# Mutating a minibinder against a TIGR02444 family protein

The target is a TIGR02444 family protein from Pseudomonadota. Its binding site is mostly helical, mixing nonpolar side chains and histidines with many charged residues, chiefly arginine and lysine.

Target sequence: MNHVKPVSRQDAWNFIVARYRDLTPDELKYLHGQQDAHGLDIVLHLFQAYSALRLGRSLTPDEVASAGSQIAGWRSEVILPLRRLHRALKDPPGFAPVPPESAQALRILIARAELEAEQVELYALCDWLSSMAAAQIHGADQPHR

Starting binder, 63 residues in four helices: VATKKQFISALYRKGFYDDGIDFYDEVEDRELSDEEVFELFERYTYERYGEEFAEELLAEARQ

Folding the sequences together gives this model.
């Protein structure tokens, strides 16, 4: 009798934040290079580590692809546009007559919104994993019909 | 005093990873004391982000 509890959103978030904090500058640069060159979803990447290391459940490549599909709309319509704005504001001398300090203040707010949107993605991944685990129990065995 | 690794990581953790890459590239091959790195980071952040966010980054780096 394997009873699967819902995946804790806060535990998952705390885990991936701590794991990201533990990365060296070389590891961070490499990981973000993979994001930029190949579209790596860093949140999903860290979530795989959470599932494997904290929950004892290594996701298969097919499960990872399914997870990516679940959050693809959020990523394409919210996260990536925020990231694009964040990058556009990095060195904004071309926005005259907008004062540079106003653009900088907005950039800080956009960066915070991007981080919040990544947390929302992580929470959606937790919910997906909980639903997938429940479906696997029902599909594999049907023990209490 | 925070190290160059901690300063770079703080920029990444606050979502400023392009800026973290820039700072990494500025300091990675230089023979800088921890004090010199701190002075560079402090100047860099105050000039770019203003006092409030710069202090937030300095506090983040000390974690």
């Amino acid at each position: 009798m394997n009873h699967v509890k819902p995946v804790s959103r806060q535990d998952a978030w705390n885990f991936i934040v701590a794991r990201y904090r533990d990365l060296t500058p070389d590891e961070l640069k490499y990981l973000h290079g993979q994001q930029d060159a190949h579209g790596l979803d860093i949140v999903l990447h860290l979530f795989q580590a959470y599932s494997a290391l904290r929950l004892g459940r290594s996701l298969t490549p097919d499960e990872v692809a399914s997870a990516g599909s679940q959050i693809a709309g959020w990523r394409s319509e919210v996260i990536l546009p925020l990231r694009r704005l964040h990058r556009a504001l990095k060195d904004p001398p071309g926005f005259a007559p907008v004062p540079p300090e106003s653009a900088q203040a907005l950039r800080i707010l956009i960066a915070r919104a991007e981080l919040e949107a990544e947390q929302v993605e992580l929470y959606a991944l937790c919910d997906w994993l909980s639903s997938m685990a429940a479906a696997q129990i029902h599909g594999a065995d049907q023990p209490h019909r | 005093v925070a190290t160059k690794k901690q300063f770079i990581s703080a920029l990444y953790r606050k979502g400023f990873y392009d800026d973290g890459i820039d700072f990494y590239d500025e300091v990675e091959d230089r023979e800088l004391s921890d004090e010199e790195v701190f002075e560079l980071f402090e100047r860099y952040t105050y000039e770019r982000y203003g006092e409030e966010f710069a202090e937030e980054l300095l506090a983040e780096a000390r974690q």

All structures and binding outcomes here come from computation, and none has been measured. Each step mutates the binder and is compared with the running best, initially the starting design.

## Step 1: Y17E, E28K, F53R

Binder Tyr17, in helix 2, rests on target His32 and hydrogen-bonds to target Gln35 and Arg83. Binder Glu28 has no steady partner, while Phe53, in helix 4, meets target Ile108. What do new charges at these positions do?

Prediction: The variant underperforms in silico by a wide margin. It has no reliable placement on the target. Losing aromatic contacts may contribute, but the mutations cannot be separated.

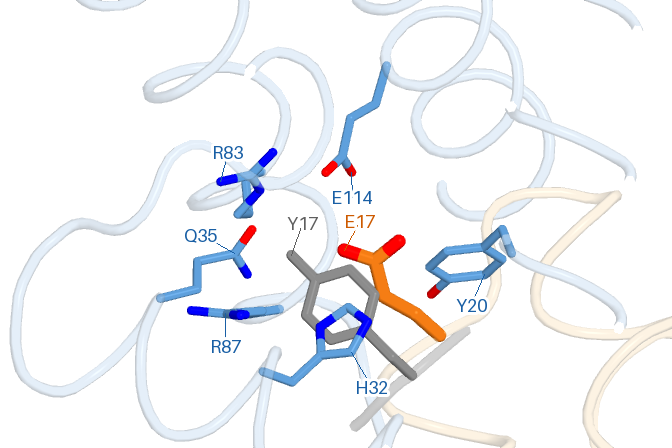
Y17E, with the old side chain gray, the new one orange, and target residues including His32, Gln35 and Arg83 blue. Only one of the repeated predictions is pictured each time, with dashes for its possible hydrogen bonds; the discussion ignores those that don't recur across predictions.

## Step 2: D19W, F53M

Binder Asp19, in helix 2, forms a salt bridge with target Arg107, and binder Phe53 lies against target Ile108. How do tryptophan and methionine compare?

Prediction: This is a far poorer predicted binder. Its docking is uncertain. Tryptophan cannot form the salt bridge and methionine lacks a flat ring, so either could be responsible.

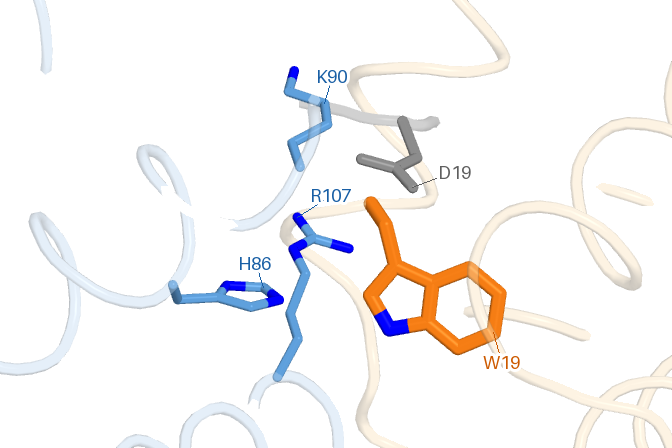
D19W beside target His86, Lys90 and Arg107.

## Step 3: Y17E, F53E

Glutamates replace binder Tyr17 and Phe53, the rings touching target His32 and Ile108 respectively. How does an arginine-rich site respond?

Prediction: A much weaker binder is expected. No dependable arrangement emerges, suggesting that opposite overall charge does not substitute for local fit.

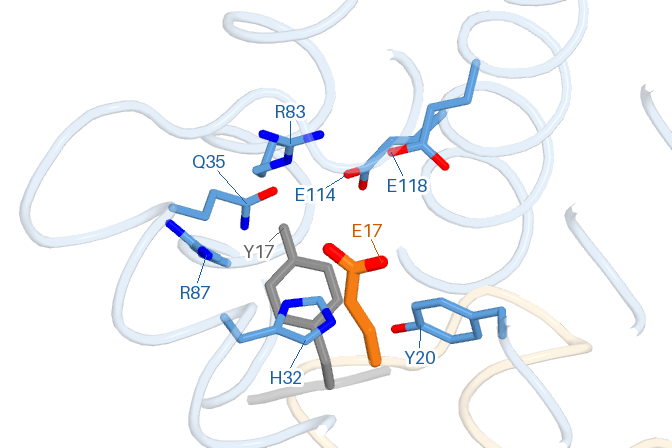
Y17E among target His32, Arg83, Glu114 and Glu118.

## Step 4: G15M, G50S

Both binder glycines lie in loops. Gly15 grazes target His86 and Leu115, while Gly50 makes no lasting contact. What follows from giving them side chains?

Prediction: The pair underperforms heavily in silico. The complex cannot be placed with confidence. Glycine permits tight turns and close approach, which either loop might need.

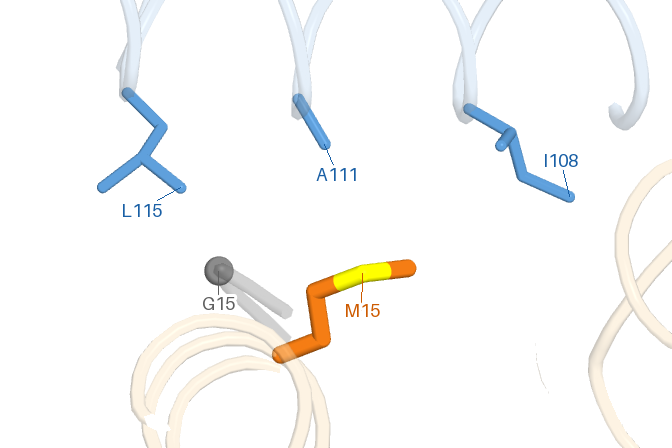
G15M near target Ile108, Ala111 and Leu115.

## Step 5: R48H, Q63Y

Binder Arg48, in helix 3, pairs with target Asp91, shares a backbone hydrogen bond with target Gln104 and sits near the target's like-charged Arg107. The binder's terminal Gln63 brushes target Arg21. How do histidine and tyrosine fare?

Prediction: The design is a poorer predicted binder. His48 keeps the backbone bond, Tyr63 gains one with target Arg21, and binder Tyr17 now touches target Arg87. The lost salt bridge may outweigh these additions.

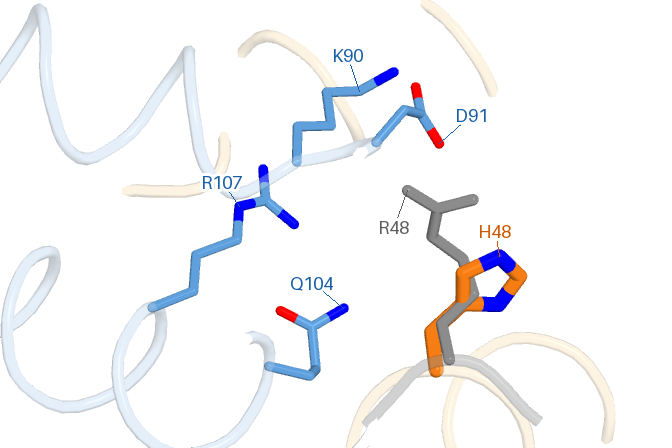
R48H with target Asp91, Gln104 and Arg107.

## Step 6: Y12F, I21V

Binder Tyr12, in helix 1, nestles among target Tyr20, Leu28 and His32. Binder Ile21, in helix 2, just reaches target Lys29. What does trimming a hydroxyl and a methyl group do?

Prediction: The variant outperforms the start in silico and becomes the running best, carrying both mutations forward. Phe12 keeps the same neighbours, Val21 settles against target Lys29, and binder Tyr24 adds packing with target Asp26. Phenylalanine may suit this partly nonpolar patch because it has no hydroxyl to bury, though valine's closer fit could equally explain the gain.

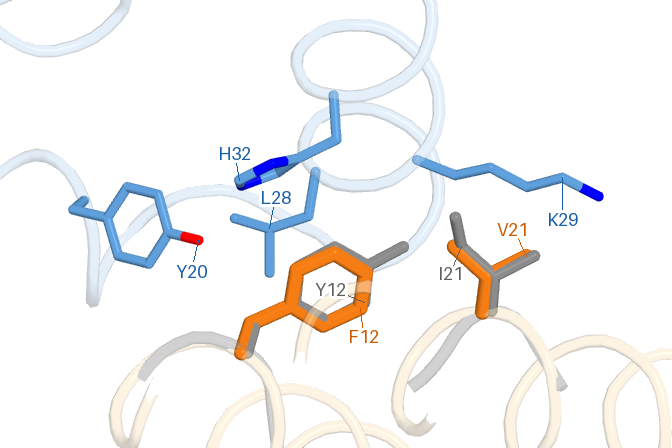
Y12F and I21V with target Tyr20, Leu28, Lys29 and His32.

## Step 7: Y17K, F53I

In the running best, binder Tyr17 touches target His32 and hydrogen-bonds to target Glu118. Binder Phe53 still meets target Ile108. What happens with lysine and isoleucine?

Prediction: This is expected to be a far weaker binder. Lys17 touches target Tyr20 and His32 and pairs with Glu118, but approaches the target's positive Arg83. Ile53 retains its partner. Binder Phe16 loses target His86 and Arg107, and binder Val21 loses target Lys29. Repulsion and loosened packing plausibly cost more than the salt bridge returns.

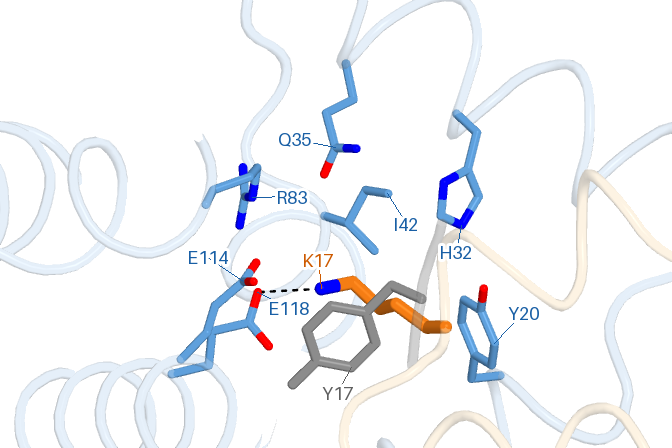
Y17K near target His32, Arg83 and Glu118, with the old binder overlaid on the new pose.

## Step 8: R13F, D19E

Binder Arg13, in helix 1, leans on target Tyr20 and the like-charged Arg21. Binder Asp19 pairs with target Arg107. What comes of a neutral ring and a longer acid?

Prediction: Predicted binding is essentially unchanged, and neither mutation is kept. Phe13 contacts target Val17 and Tyr20, while Glu19 preserves the salt bridge and reaches target Lys90. Binder Tyr49 gains hydrogen bonds to target Gln104 and Arg107, but binder Asp18 loses packing with target Arg87. These shifts may cancel.

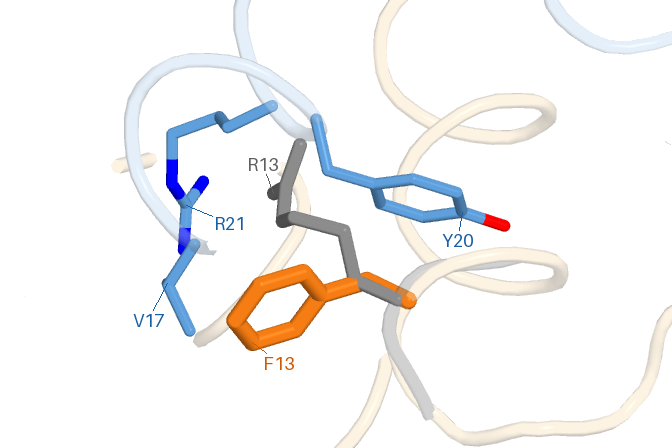
R13F beside target Val17, Tyr20 and Arg21.

## Step 9: R13F, F16N

Binder Arg13 adjoins target Tyr20 and Arg21. Binder Phe16 extends from a loop to target His86, Arg107, Ile108 and Ala111. What if one ring is added and another removed?

Prediction: The design falls far short of the running best in silico. Phe13 touches target Val17, Tyr20 and Leu115, and binder Phe12 and Phe53 add contacts, but Asn16 engages only target His86, by packing and hydrogen bonding. Since R13F was tolerated alongside D19E, losing the Phe16 ring is the likelier cause.

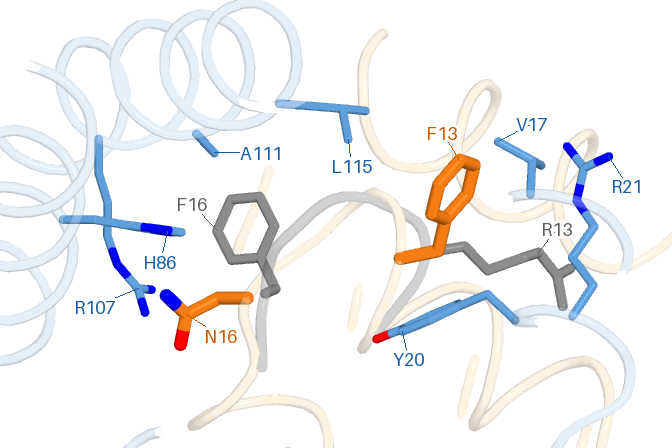
F16N and R13F with target Tyr20, His86, Arg107 and Ala111.

## Step 10: F12V, Y49S, F53M

Binder Phe12 contacts target Tyr20, Leu28 and His32. Binder Tyr49, in helix 3, skims target Gln104, Arg107 and Ile108, the last also touched by binder Phe53. How do nonaromatic replacements perform?

Prediction: They make a much poorer predicted binder. No trustworthy complex results. Reduced hydrophobic coverage is a reasonable guess, without a single culprit.

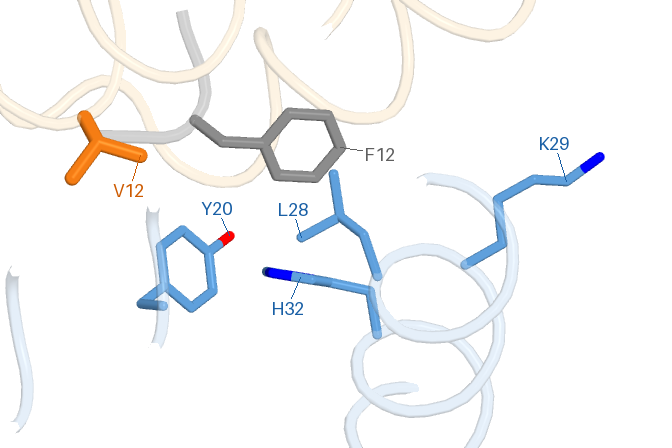
F12V among target Tyr20, Leu28, Lys29 and His32.

## Step 11: R13F, Y24W, F53E

Binder Tyr24, in helix 2, lies along target Pro25, Asp26 and Lys29 and hydrogen-bonds to that aspartate. Binder Arg13 meets target Tyr20 and Arg21, and binder Phe53 meets target Ile108. What is the effect of replacing all three?

Prediction: Much weaker binding is expected. Phe13 touches target Val17 and Arg21, Trp24 keeps the hydrogen bond but leaves target Lys29, and Glu53 pairs with target Arg112 while still against Ile108. Binder Phe16 loses target His86, and binder Lys14 nears target Arg112. Placing a carboxylate against a nonpolar side chain may add to the cost of these shifts.

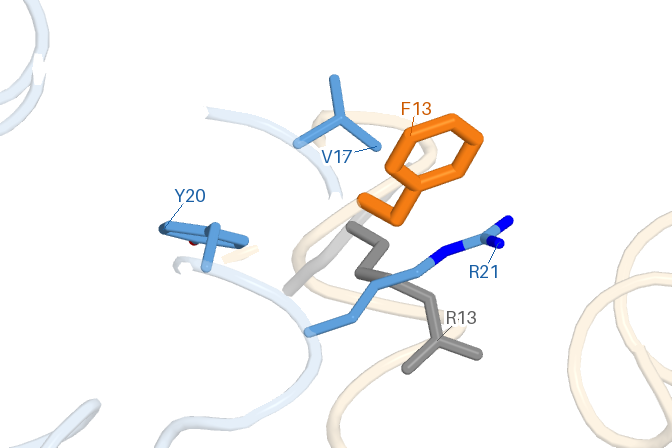
R13F near target Val17, Tyr20 and Arg21.

## Step 12: F16M, D18P, E56H

Binder Phe16 spans the patch around target His86 and Ile108. Binder Asp18, though near target Asp36, touches target Lys90 and forms a salt bridge with target Arg87. Binder Glu56, in helix 4, pairs with target Arg112. How does this combination fare?

Prediction: It underperforms severely in silico. Its binding geometry is unresolved. Removing a ring and two acids could explain this, and proline might also disturb helix 2.

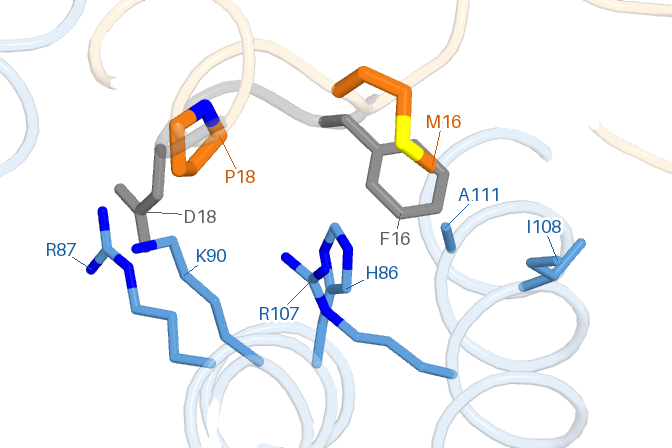
F16M and D18P overlaid on the earlier pose, near target His86, Arg87, Lys90 and Ile108.

## Step 13: K5F, R13T, R48G

In helix 1, binder Lys5 touches target Pro25, and binder Arg13 touches target Tyr20 and Arg21. Binder Arg48 has its backbone bond with target Gln104. What does removing these positive charges do?

Prediction: The result is a poorer predicted binder. Phe5 and Gly48 preserve those contacts, but Thr13 only brushes its neighbours, and binder Tyr24 loses packing with target Asp26. Threonine may be too short, and glycine may destabilize helix 3.

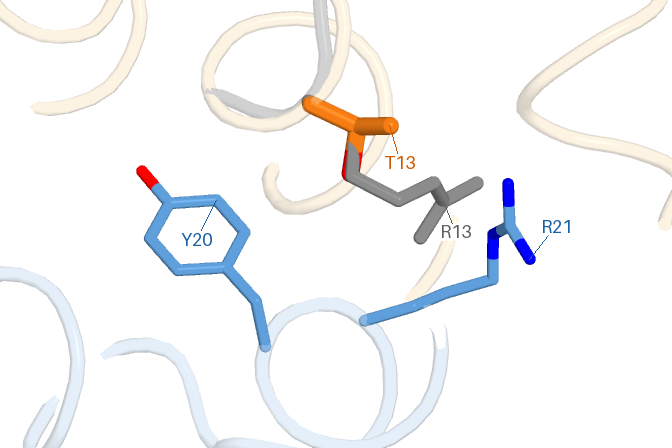
R13T beside target Tyr20 and Arg21.

## Step 14: F16R, E56F

Binder Phe16 sits against target His86, Arg107, Ile108 and Ala111, while binder Glu56 pairs with target Arg112. What if the ring becomes charged and the acid aromatic?

Prediction: A far weaker binder is expected. No convincing bound position appears. Arginine could repel target Arg107, and phenylalanine cannot maintain the salt bridge.

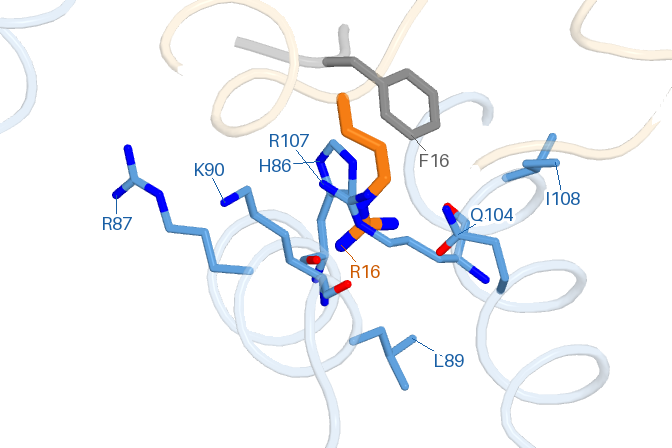
F16R overlaid on the earlier pose, near target His86, Lys90 and Arg107.

## Step 15: S9N, R13F, Y17S

Binder Ser9, in helix 1, lightly contacts target Arg21 and Leu28. Binder Arg13 rests on target Tyr20 and Arg21, and binder Tyr17 engages target His32 and Glu118. How do asparagine, phenylalanine and serine compare?

Prediction: This is a better predicted binder, and all three mutations join the running best. Asn9 hydrogen-bonds to the backbone of target Leu23 and lies against target Pro25 and Leu28. Phe13 keeps arginine's neighbours without its repulsion, and Ser17 touches and hydrogen-bonds to target His32. R13F brought no gain in earlier combinations, so the new hydrogen bonds may matter, but no mutation is isolated.

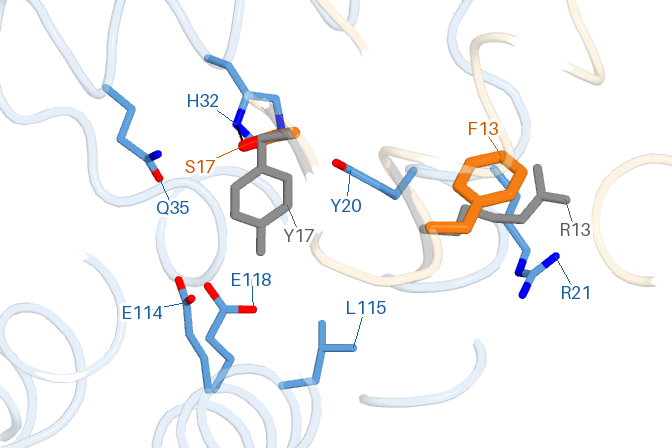
Y17S and R13F with target Tyr20, Arg21, His32 and Glu118.

## Step 16: G15K, R48Q, E56W

Binder Gly15 grazes target His86, Ala111 and Leu115. Binder Arg48 now merely sits near target Arg107, and binder Glu56 still pairs with target Arg112. What does this redistribution of charge and bulk do?

Prediction: The variant greatly underperforms in silico. Its placement is unreliable. Crowding at position 15 or the missing salt bridge could outweigh any relief from repulsion.

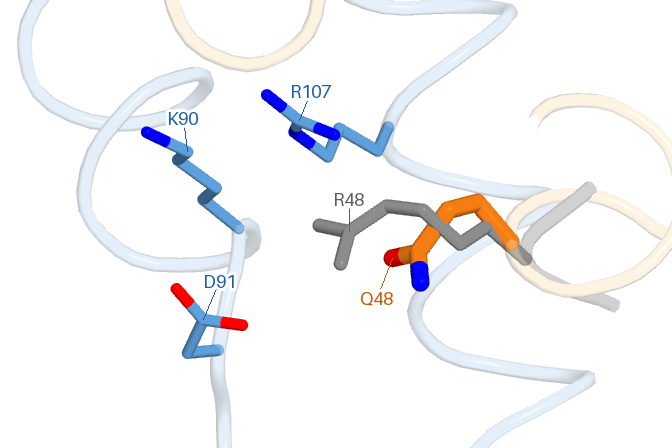
R48Q overlaid on the earlier pose, near target Lys90, Asp91 and Arg107.

## Step 17: Y24W, Y46T, E52D

Binder Tyr24 contacts target Pro25 and Lys29 and hydrogen-bonds to target Asp26. Binder Tyr46 and Glu52, in helices 3 and 4, have no persistent target partners. What follows from changing them together?

Prediction: The design is expected to be a weaker binder. Trp24 retains target Pro25 and Asp26 but again loses Lys29, while binder Asn9 gains a hydrogen bond to the backbone of target Arg21. The lost packing may matter, as may effects of the other mutations on the fold.

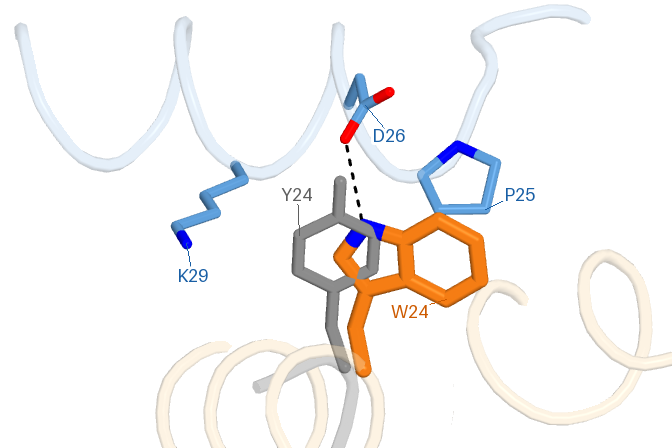
Y24W beside target Pro25, Asp26 and Lys29.

## The resulting design

The best predicted binder comes from step 15 and carries S9N, Y12F, R13F, Y17S and I21V. It outperforms the start in silico, with a confidently modelled interface.

Final sequence: VATKKQFINALFFKGFSDDGVDFYDEVEDRELSDEEVFELFERYTYERYGEEFAEELLAEARQ

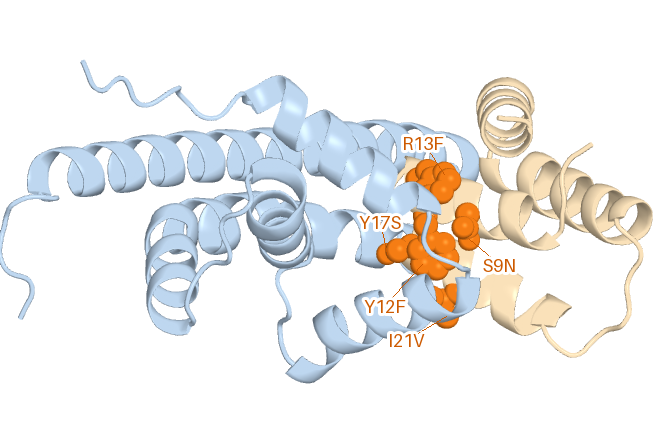
The final complex, with the target pale blue, the binder pale orange and the mutated side chains as orange spheres.

## What this target wants

The predictions favor phenylalanines at binder positions 12 and 13 around target Tyr20, and at 16 and 53 around target Ile108. They favor compact, neutral hydrogen-bonding groups at 9 and 17, with binder Val21 and Tyr24 against target Lys29. Acids complete the modelled interface: binder Asp18, Asp19, Asp22, Asp25, Glu56 and Glu60 pair with target Arg87, Arg107, Lys90, Lys29, Arg112 and Arg21, respectively.

Because mutations always came in groups, individual preferences remain inferences. The predictions argue against replacing binder Phe16 or Phe53, enlarging Gly15, placing a charge at 17 or tryptophan at 24, and removing the acids at 18, 19 or 56. They favor small gains in fit that preserve the existing packing over new salt bridges made at its expense.